Editing an antibody against flagellar protein FlaF

Target, flagellar protein FlaF from Pseudomonadota (residues unprefixed): MTLSSSLAYAQPTAPIRTPRMAEYEVIARITQRLVAADRRGNEDHSGLLEAVFHNEKLWSTLAADVAEPGNGLPEALRARLFYLYRFTADHSRKIRQKTADAGVLIEINKAVLKGLRGEGAAT

Starting Fv (heavy chain H:, light chain L:, each numbered sequentially): VH: QVQLVQSGAEVKKPGASVKVSCKASGYTLTDYYIHWVRQAPGQGLEWMGYISPSGTNIKYNEKFRGKATMTSDTSASTAYMELSSLRSDDTAVYYCARRDKDTTIIEYWGQGTTVTVSS VL: DIVMTQSPSTLSASVGDRVTITCKASQDVGIFLAWYQQKPGKAPKLLISDVNKSHSGVPSRFSGSGSGTEFTLTISSLQPDDFATYFCQQYDSDLYTFGQGTKLEIK

Predicted starting complex, target first:
Amino acid sequence: MTLSSSLAYAQPTAPIRTPRMAEYEVIARITQRLVAADRRGNEDHSGLLEAVFHNEKLWSTLAADVAEPGNGLPEALRARLFYLYRFTADHSRKIRQKTADAGVLIEINKAVLKGLRGEGAAT
Amino acid sequence: QVQLVQSGAEVKKPGASVKVSCKASGYTLTDYYIHWVRQAPGQGLEWMGYISPSGTNIKYNEKFRGKATMTSDTSASTAYMELSSLRSDDTAVYYCARRDKDTTIIEYWGQGTTVTVSS
Amino acid sequence: DIVMTQSPSTLSASVGDRVTITCKASQDVGIFLAWYQQKPGKAPKLLISDVNKSHSGVPSRFSGSGSGTEFTLTISSLQPDDFATYFCQQYDSDLYTFGQGTKLEIK
């Protein structure tokens, strides 16, 4: 059906039948905002805090998902994702206090993105 | 809808200067960085640097530091690049291109400005 | 500087062929890689960003893959409009660099 194909093609959420692509795009966008804000340096600290806020929301959502009893991920991966959530929350506080930059948050997100692209490949 | 319109072709002698303009339309200049990229005849693309909308955040490829000077005029929605002390190996097409301030991705390019330096 | 090396430099192919262009980075650039198409006398056009995210209006026959230091652009069924030069470009560093280009020619 042409309309069904158009809906799958035209809808940003139509790839929900492939949730890894939807997660990938959200994480990539948030990571792009972090990198862009980090590159602005001293020009816009409030912009950095905004990017960090969106990243914290992302990780809060991931942490809530891995905490659900019906989550299908391996226990070791769920524990690591929750640990990374706690780490990002603590590091985000340091950024707000101007005692750290966003570099490690960017590297964490890049590692998650790499994993999502290569799930099953374990590289 | 989004357009970057560059100034016209220039023919210059060695030692002269040239100032290329890049006028934005279809969006608010304050949300976008402008990148400059050159392409010598028959060659690939070479990144020269970027400038923030306010003109206060500027990054140069060190190869072009001292050769290129980037400025912007927010009220005219126009970015500029001036090349000084022109040499024949500065002959190239110079592109401006835009990047959303909240991303790191260059999206849209101007049509290019050909600068020819010959004695 | 992060050096981006493309292969092949020139590729001859026919309409309908599947082609693959490879880009290697001198260091890990994560997913921060884009592909551009450039036709003679024209500005480059963004095709793909973040390795595999198609830009608006780009035909579905264009796809990207890879991560880290090795990336590919694939055109699944060449059309006459696809004969052009293709560039990869990394933006992991704010010292942006491009590959040297791959010229795709009609066979």

All structures and binding outcomes here were predicted by computation, not measured.

1. The first round tried H:D31K/L:G30T, in CDR-H1 and CDR-L1, where neither original residue steadily touched the target. The variant was predicted to bind more avidly than the starting design and became the current lead. H:K31 made no steady contact, but L:T30 packed against K110, and L:D28 against K114. The added packing may explain the gain, though neither edit was tested alone.

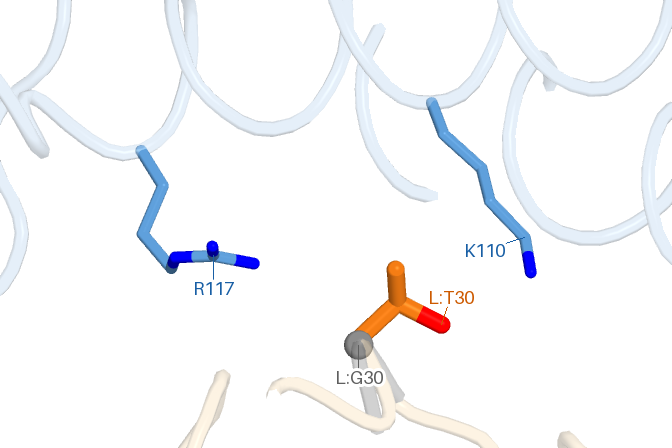
L:G30T near K110 and R117, with the old binder laid onto the new pose, the old side chain gray, the new orange and target residues blue. In every panel, a dashed line is a polar contact in that particular model; the text follows the consensus of the predictions, so the two can differ.

2. H:N57Y/L:Y91W replaced a CDR-H2 asparagine hydrogen-bonded to E43 and the R39 backbone, and a CDR-L3 tyrosine whose backbone bonded to R39. In the model, the pair seemed highly unfavorable to binding. L:W91 kept its backbone bond, whereas H:Y57 lost the asparagine's contacts, a plausible source of the damage.

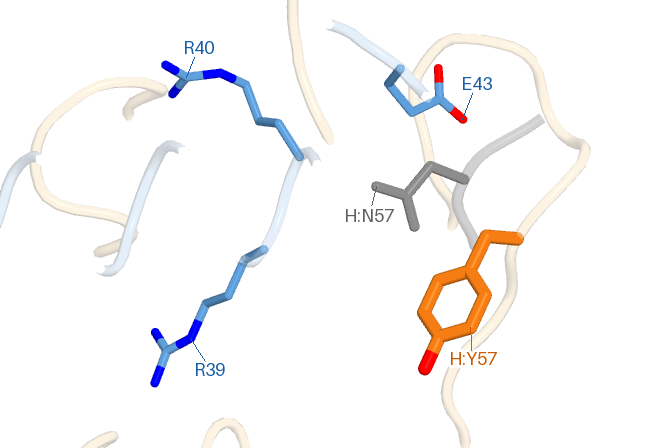
H:N57Y beside R39, R40 and E43.

3. H:S52F/L:Y96N changed two hydroxyl-bearing residues, hydrogen-bonded respectively to E43 from CDR-H2 and R39 from CDR-L3. The result was a large predicted affinity loss. No reliable pose emerged, so blaming the removal of those hydroxyls remains an inference.

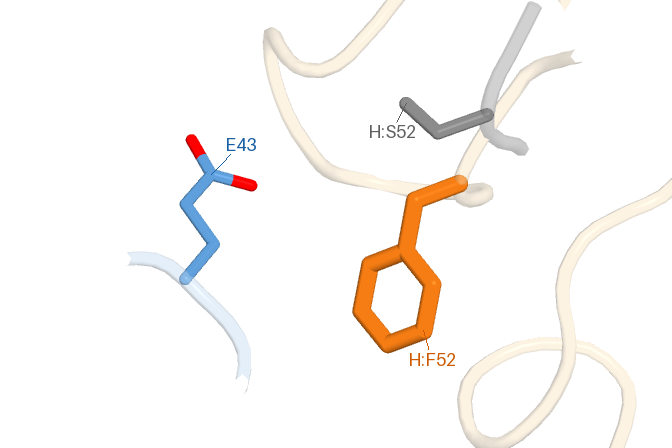
H:S52F beside E43.

4. H:Y33N shrank a CDR-H1 residue that only grazed R40 and E43. With it in place, predicted binding rose, and the variant became the current lead. H:N33 and the H:T30 backbone both hydrogen-bonded to R40, and H:Y50 packed against R39, although H:N57 lost contacts. A small amide probably suited the space beside R40 better than a bulky ring.

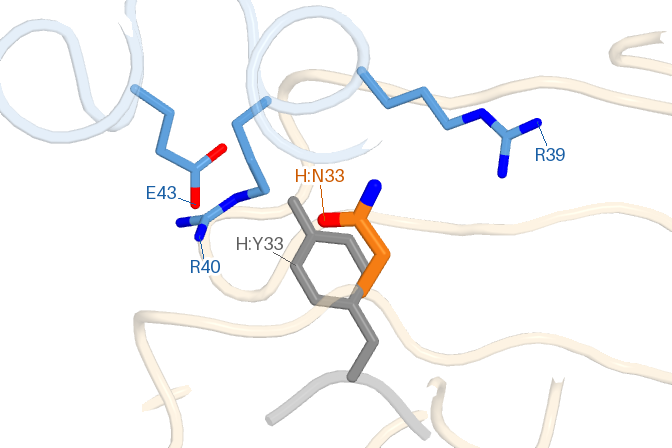
H:Y33N with R39, R40 and E43.

5. L:F32K/L:Y96F altered a CDR-L1 ring lying against A28, T31, Q32, K110 and L113, and the tyrosine bonded to R39. Calculations indicated that the pair strongly disfavored complex formation. The binder could not be placed with confidence. Lysine was probably a poor substitute for a ring near positive K110, and phenylalanine lacked the hydroxyl for R39.

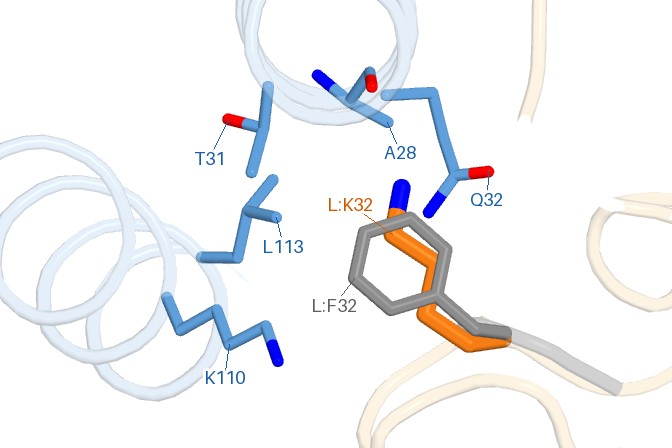
L:F32K laid onto the earlier pose, with A28, T31, Q32, K110 and L113.

6. H:Y32E/L:D28W replaced a CDR-H1 tyrosine that brushed R40 and a CDR-L1 aspartate salt-bridged to R117. The variant was expected to bind less avidly than the current lead. H:E32 formed a salt bridge with R40, and L:W28 contacted Y24, L113, K114 and R117. However, H:T30 and H:N33 lost their bonds to R40. The new contacts apparently did not repay those losses and the missing R117 salt bridge.

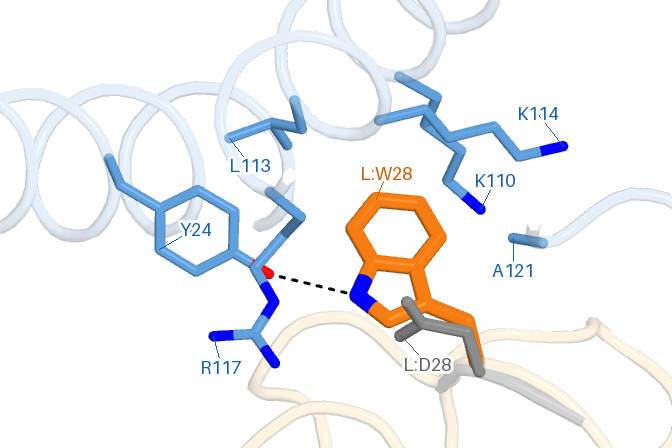
L:D28W with Y24, L113, K114 and R117, the old binder laid onto the new pose.

7. H:R99P/L:Y96R changed a CDR-H3 arginine resting on A36 and the tyrosine holding R39. Placed in the current lead, the pair seemed unfavorable to modelled binding. Neither new residue made steady contact, and the H:T30 and H:N33 bonds to R40 disappeared. Proline may have constrained the loop, while L:R96 offered R39 a like charge.

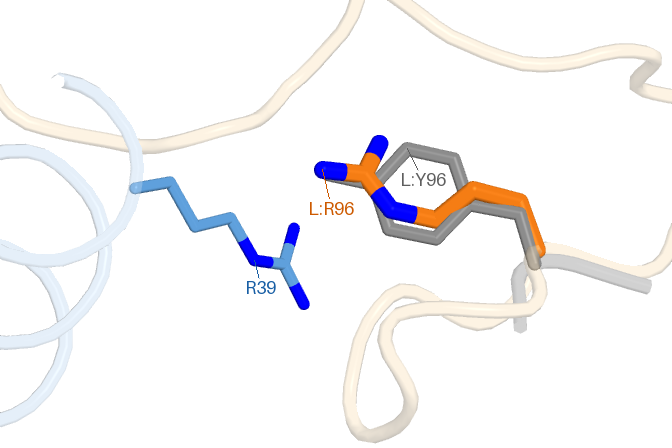
L:Y96R beside R39.

8. L:D94L/L:Y96T edited two CDR-L3 partners of R39, a salt-bridging aspartate and the hydrogen-bonding tyrosine. The variant showed a predicted affinity loss. L:L94 touched R39 without pairing with its charge, and L:T96 made no steady contact. R39 seemed to need polar partners long enough to reach it.

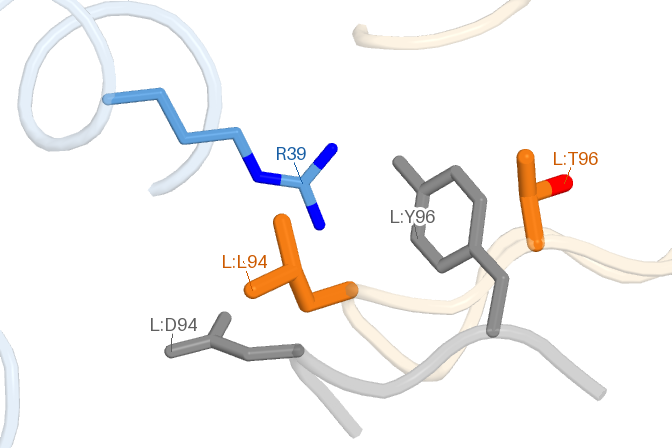
L:D94L/L:Y96T around R39.

9. H:T104I/L:T30I replaced two threonines: the first, in CDR-H3, hydrogen-bonded to Q32 and also touched V35, A36 and R39, while the second touched K114. With both isoleucines in place, computed binding rose, making this the current lead. H:I104 kept its backbone bond to Q32 and packed against Q32, V35 and A36, while L:D50 gained a bond to Q32. L:I30 spread across K110, L113 and K114. Branched hydrocarbons plausibly suited these nonpolar helix surfaces, lysine stems included, but the credit could not be divided.

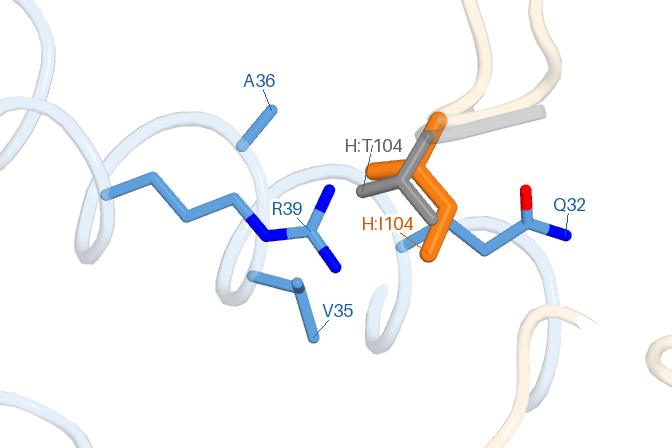
H:T104I with Q32, V35, A36 and R39.

10. H:S54R/H:I104Q changed a CDR-H2 serine bonded to E43 and the isoleucine on Q32, V35 and A36. Calculations indicated that this disfavored complex formation. H:R54 kept the backbone bond to E43 but lost the side-chain one. H:Q104 added contacts with R39 and the A36 backbone. Losing the serine hydroxyl, or burying a polar amide, may have outweighed those additions.

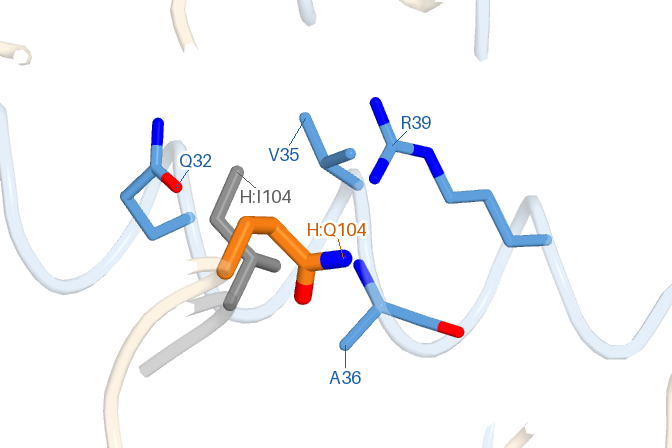
H:I104Q with Q32, V35, A36 and R39.

11. H:P53A/H:T103D replaced a CDR-H2 proline at the fringe of R40 and E43, and a CDR-H3 threonine against R29 and Q32. The variant was predicted to bind far less avidly than the current lead. The pose shifted, with H:D103 salt-bridging R40, H:A53 making no steady contact, and H:T30, H:N33 and H:Y50 losing contacts. The new charge may have drawn the binder out of a better arrangement, or the proline may have braced its loop.

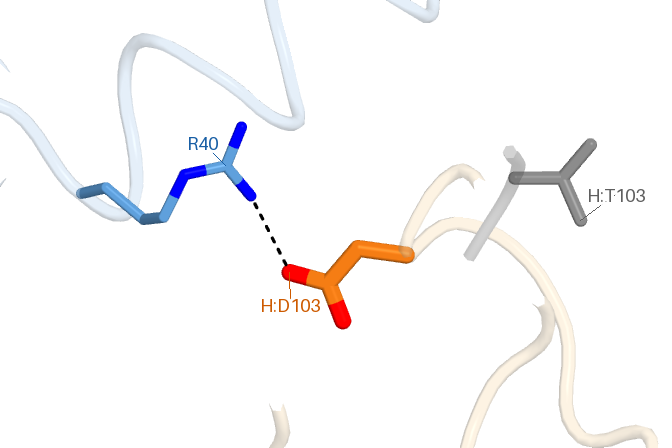
H:T103D beside R40, the old binder laid onto the new pose.

12. H:N33W replaced the asparagine hydrogen-bonded to R40 and the R39 backbone. This single edit appeared strongly unfavorable to predicted binding. Tryptophan lay against both arginines without those bonds, and H:T30, H:Y50 and H:S54 lost contacts too. Together with round 4, this suggested that a large ring here disrupts a compact polar network.

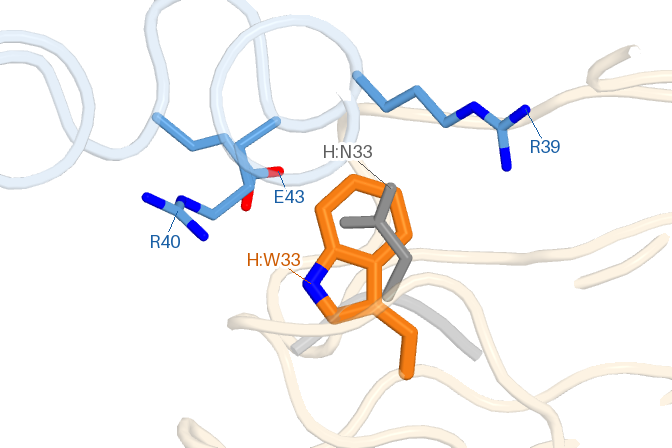
H:N33W with R39, R40 and E43.

13. H:Y32Q/H:D102E edited two marginal contacts, the tyrosine near R40 and a CDR-H3 aspartate near R29 and R33. A large loss of predicted affinity followed. H:Q32 remained marginal and H:E102 gained a salt bridge with R33, but H:R99 came close to the like-charged R40 and H:N33 lost its bond to the R39 backbone. These indirect changes may have contributed, though they hardly explained the size of the drop.

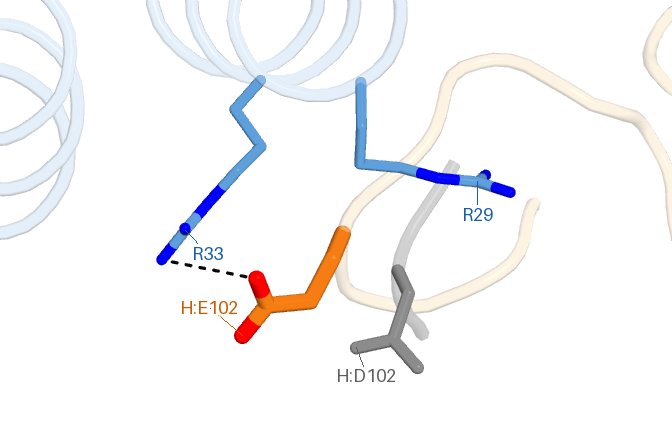
H:D102E with R29 and R33.

14. H:K31S/L:F32W changed a lysine that skimmed R40 and the ring against A28, Q32, K110 and L113. With the pair in place, modelled binding fell. The H:S31 backbone bonded to R40, and L:W32 kept the ring's contacts and added T31. Yet L:D50 lost its bond to Q32, and L:D94 its salt bridge with R39, perhaps because the larger ring displaced the light chain.

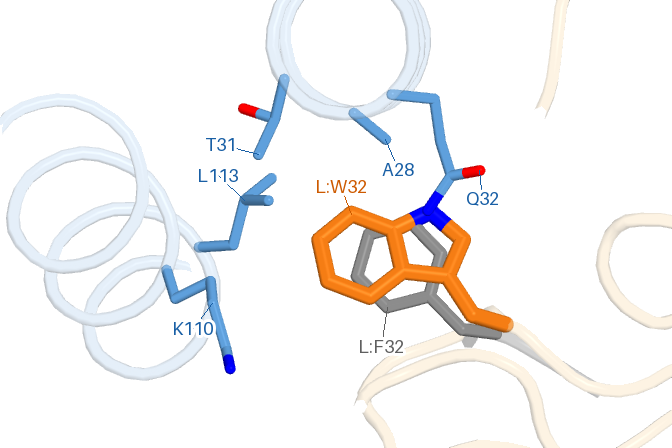
L:F32W with A28, T31, Q32, K110 and L113.

15. H:Y50A/L:D50G trimmed a CDR-H2 tyrosine packed against R39 and a CDR-L2 aspartate bonded to Q32. According to the calculations, this greatly disfavored complex formation. Neither replacement steadily reached the target, suggesting that at least one of the removed side chains mattered.

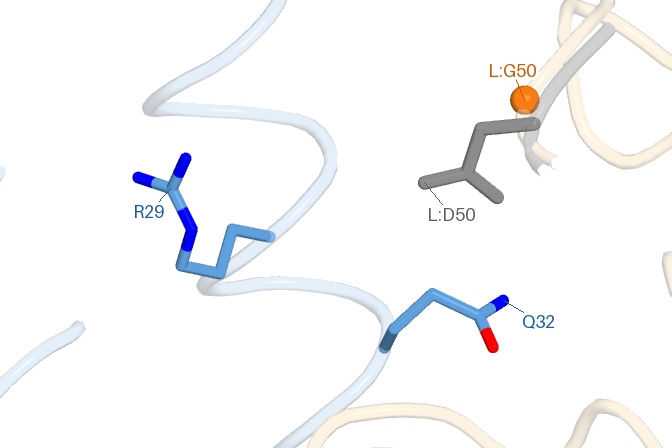
L:D50G with R29 and Q32.

16. H:I104M/L:D92E replaced the isoleucine on Q32, V35 and A36, and a CDR-L3 aspartate salt-bridged to K110. The variant was expected to bind less avidly than the current lead. L:E92 kept the salt bridge, H:M104 traded packing against Q32 for R39, and H:N57 let go of R40. The longer side chains may have disturbed the fit despite their similar chemistry.

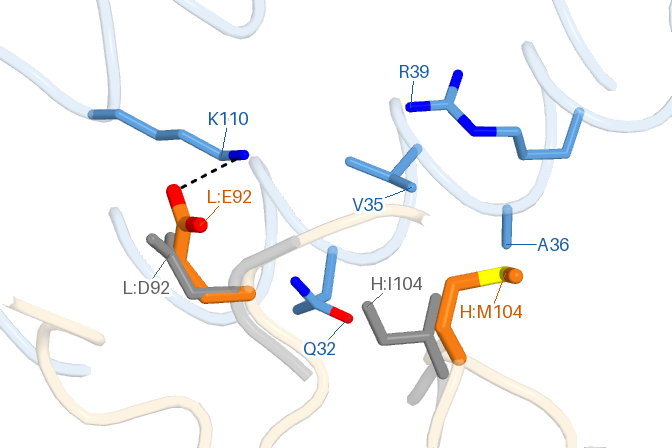
H:I104M/L:D92E with Q32, V35, A36, R39 and K110.

The best design came from round 9. It carried H:D31K/H:Y33N/H:T104I/L:G30I, had a confidently modelled interface and was predicted to bind far better than the start.

Final sequence: VH: QVQLVQSGAEVKKPGASVKVSCKASGYTLTKYNIHWVRQAPGQGLEWMGYISPSGTNIKYNEKFRGKATMTSDTSASTAYMELSSLRSDDTAVYYCARRDKDTIIIEYWGQGTTVTVSS VL: DIVMTQSPSTLSASVGDRVTITCKASQDVIIFLAWYQQKPGKAPKLLISDVNKSHSGVPSRFSGSGSGTEFTLTISSLQPDDFATYFCQQYDSDLYTFGQGTKLEIK

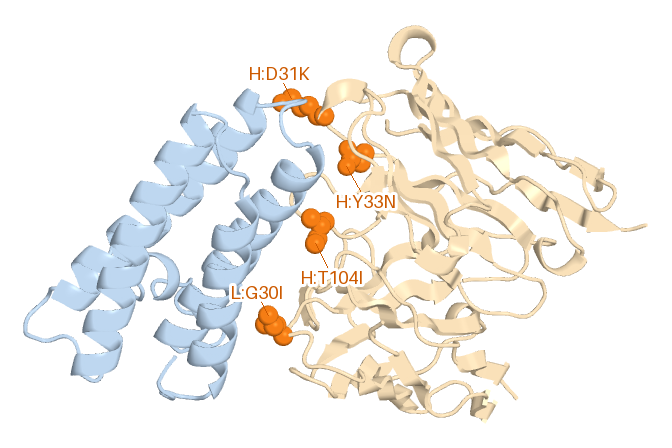
The final complex, with the target pale blue, the binder pale orange and side chains that differ from the start as orange spheres.

Against FlaF, the predictions favored compact polar residues around R40 and E43. The clearest case was H:N33, which beat both tyrosine and tryptophan as a single edit. Beside it, H:S52, H:S54, H:T56 and H:N57 hydrogen-bonded to E43. R39 was held by the H:Y50 ring, the L:D94 acid and L:Y96, and every variant replacing that last tyrosine fared worse, though always alongside another edit.

On the helices, paired edits pointed to branched hydrophobic side chains, H:I104 against V35 and A36 and L:I30 against K110, L113 and K114, with the L:F32 ring spanning Q32 and L113. Short acids supplied the polar partners: L:D28 for R117, L:D50 for Q32 and L:D92 for K110. The predictions disfavored variants that put bulky rings into the polar cluster, removed partners of R39, or gained a salt bridge at the expense of established hydrogen bonds.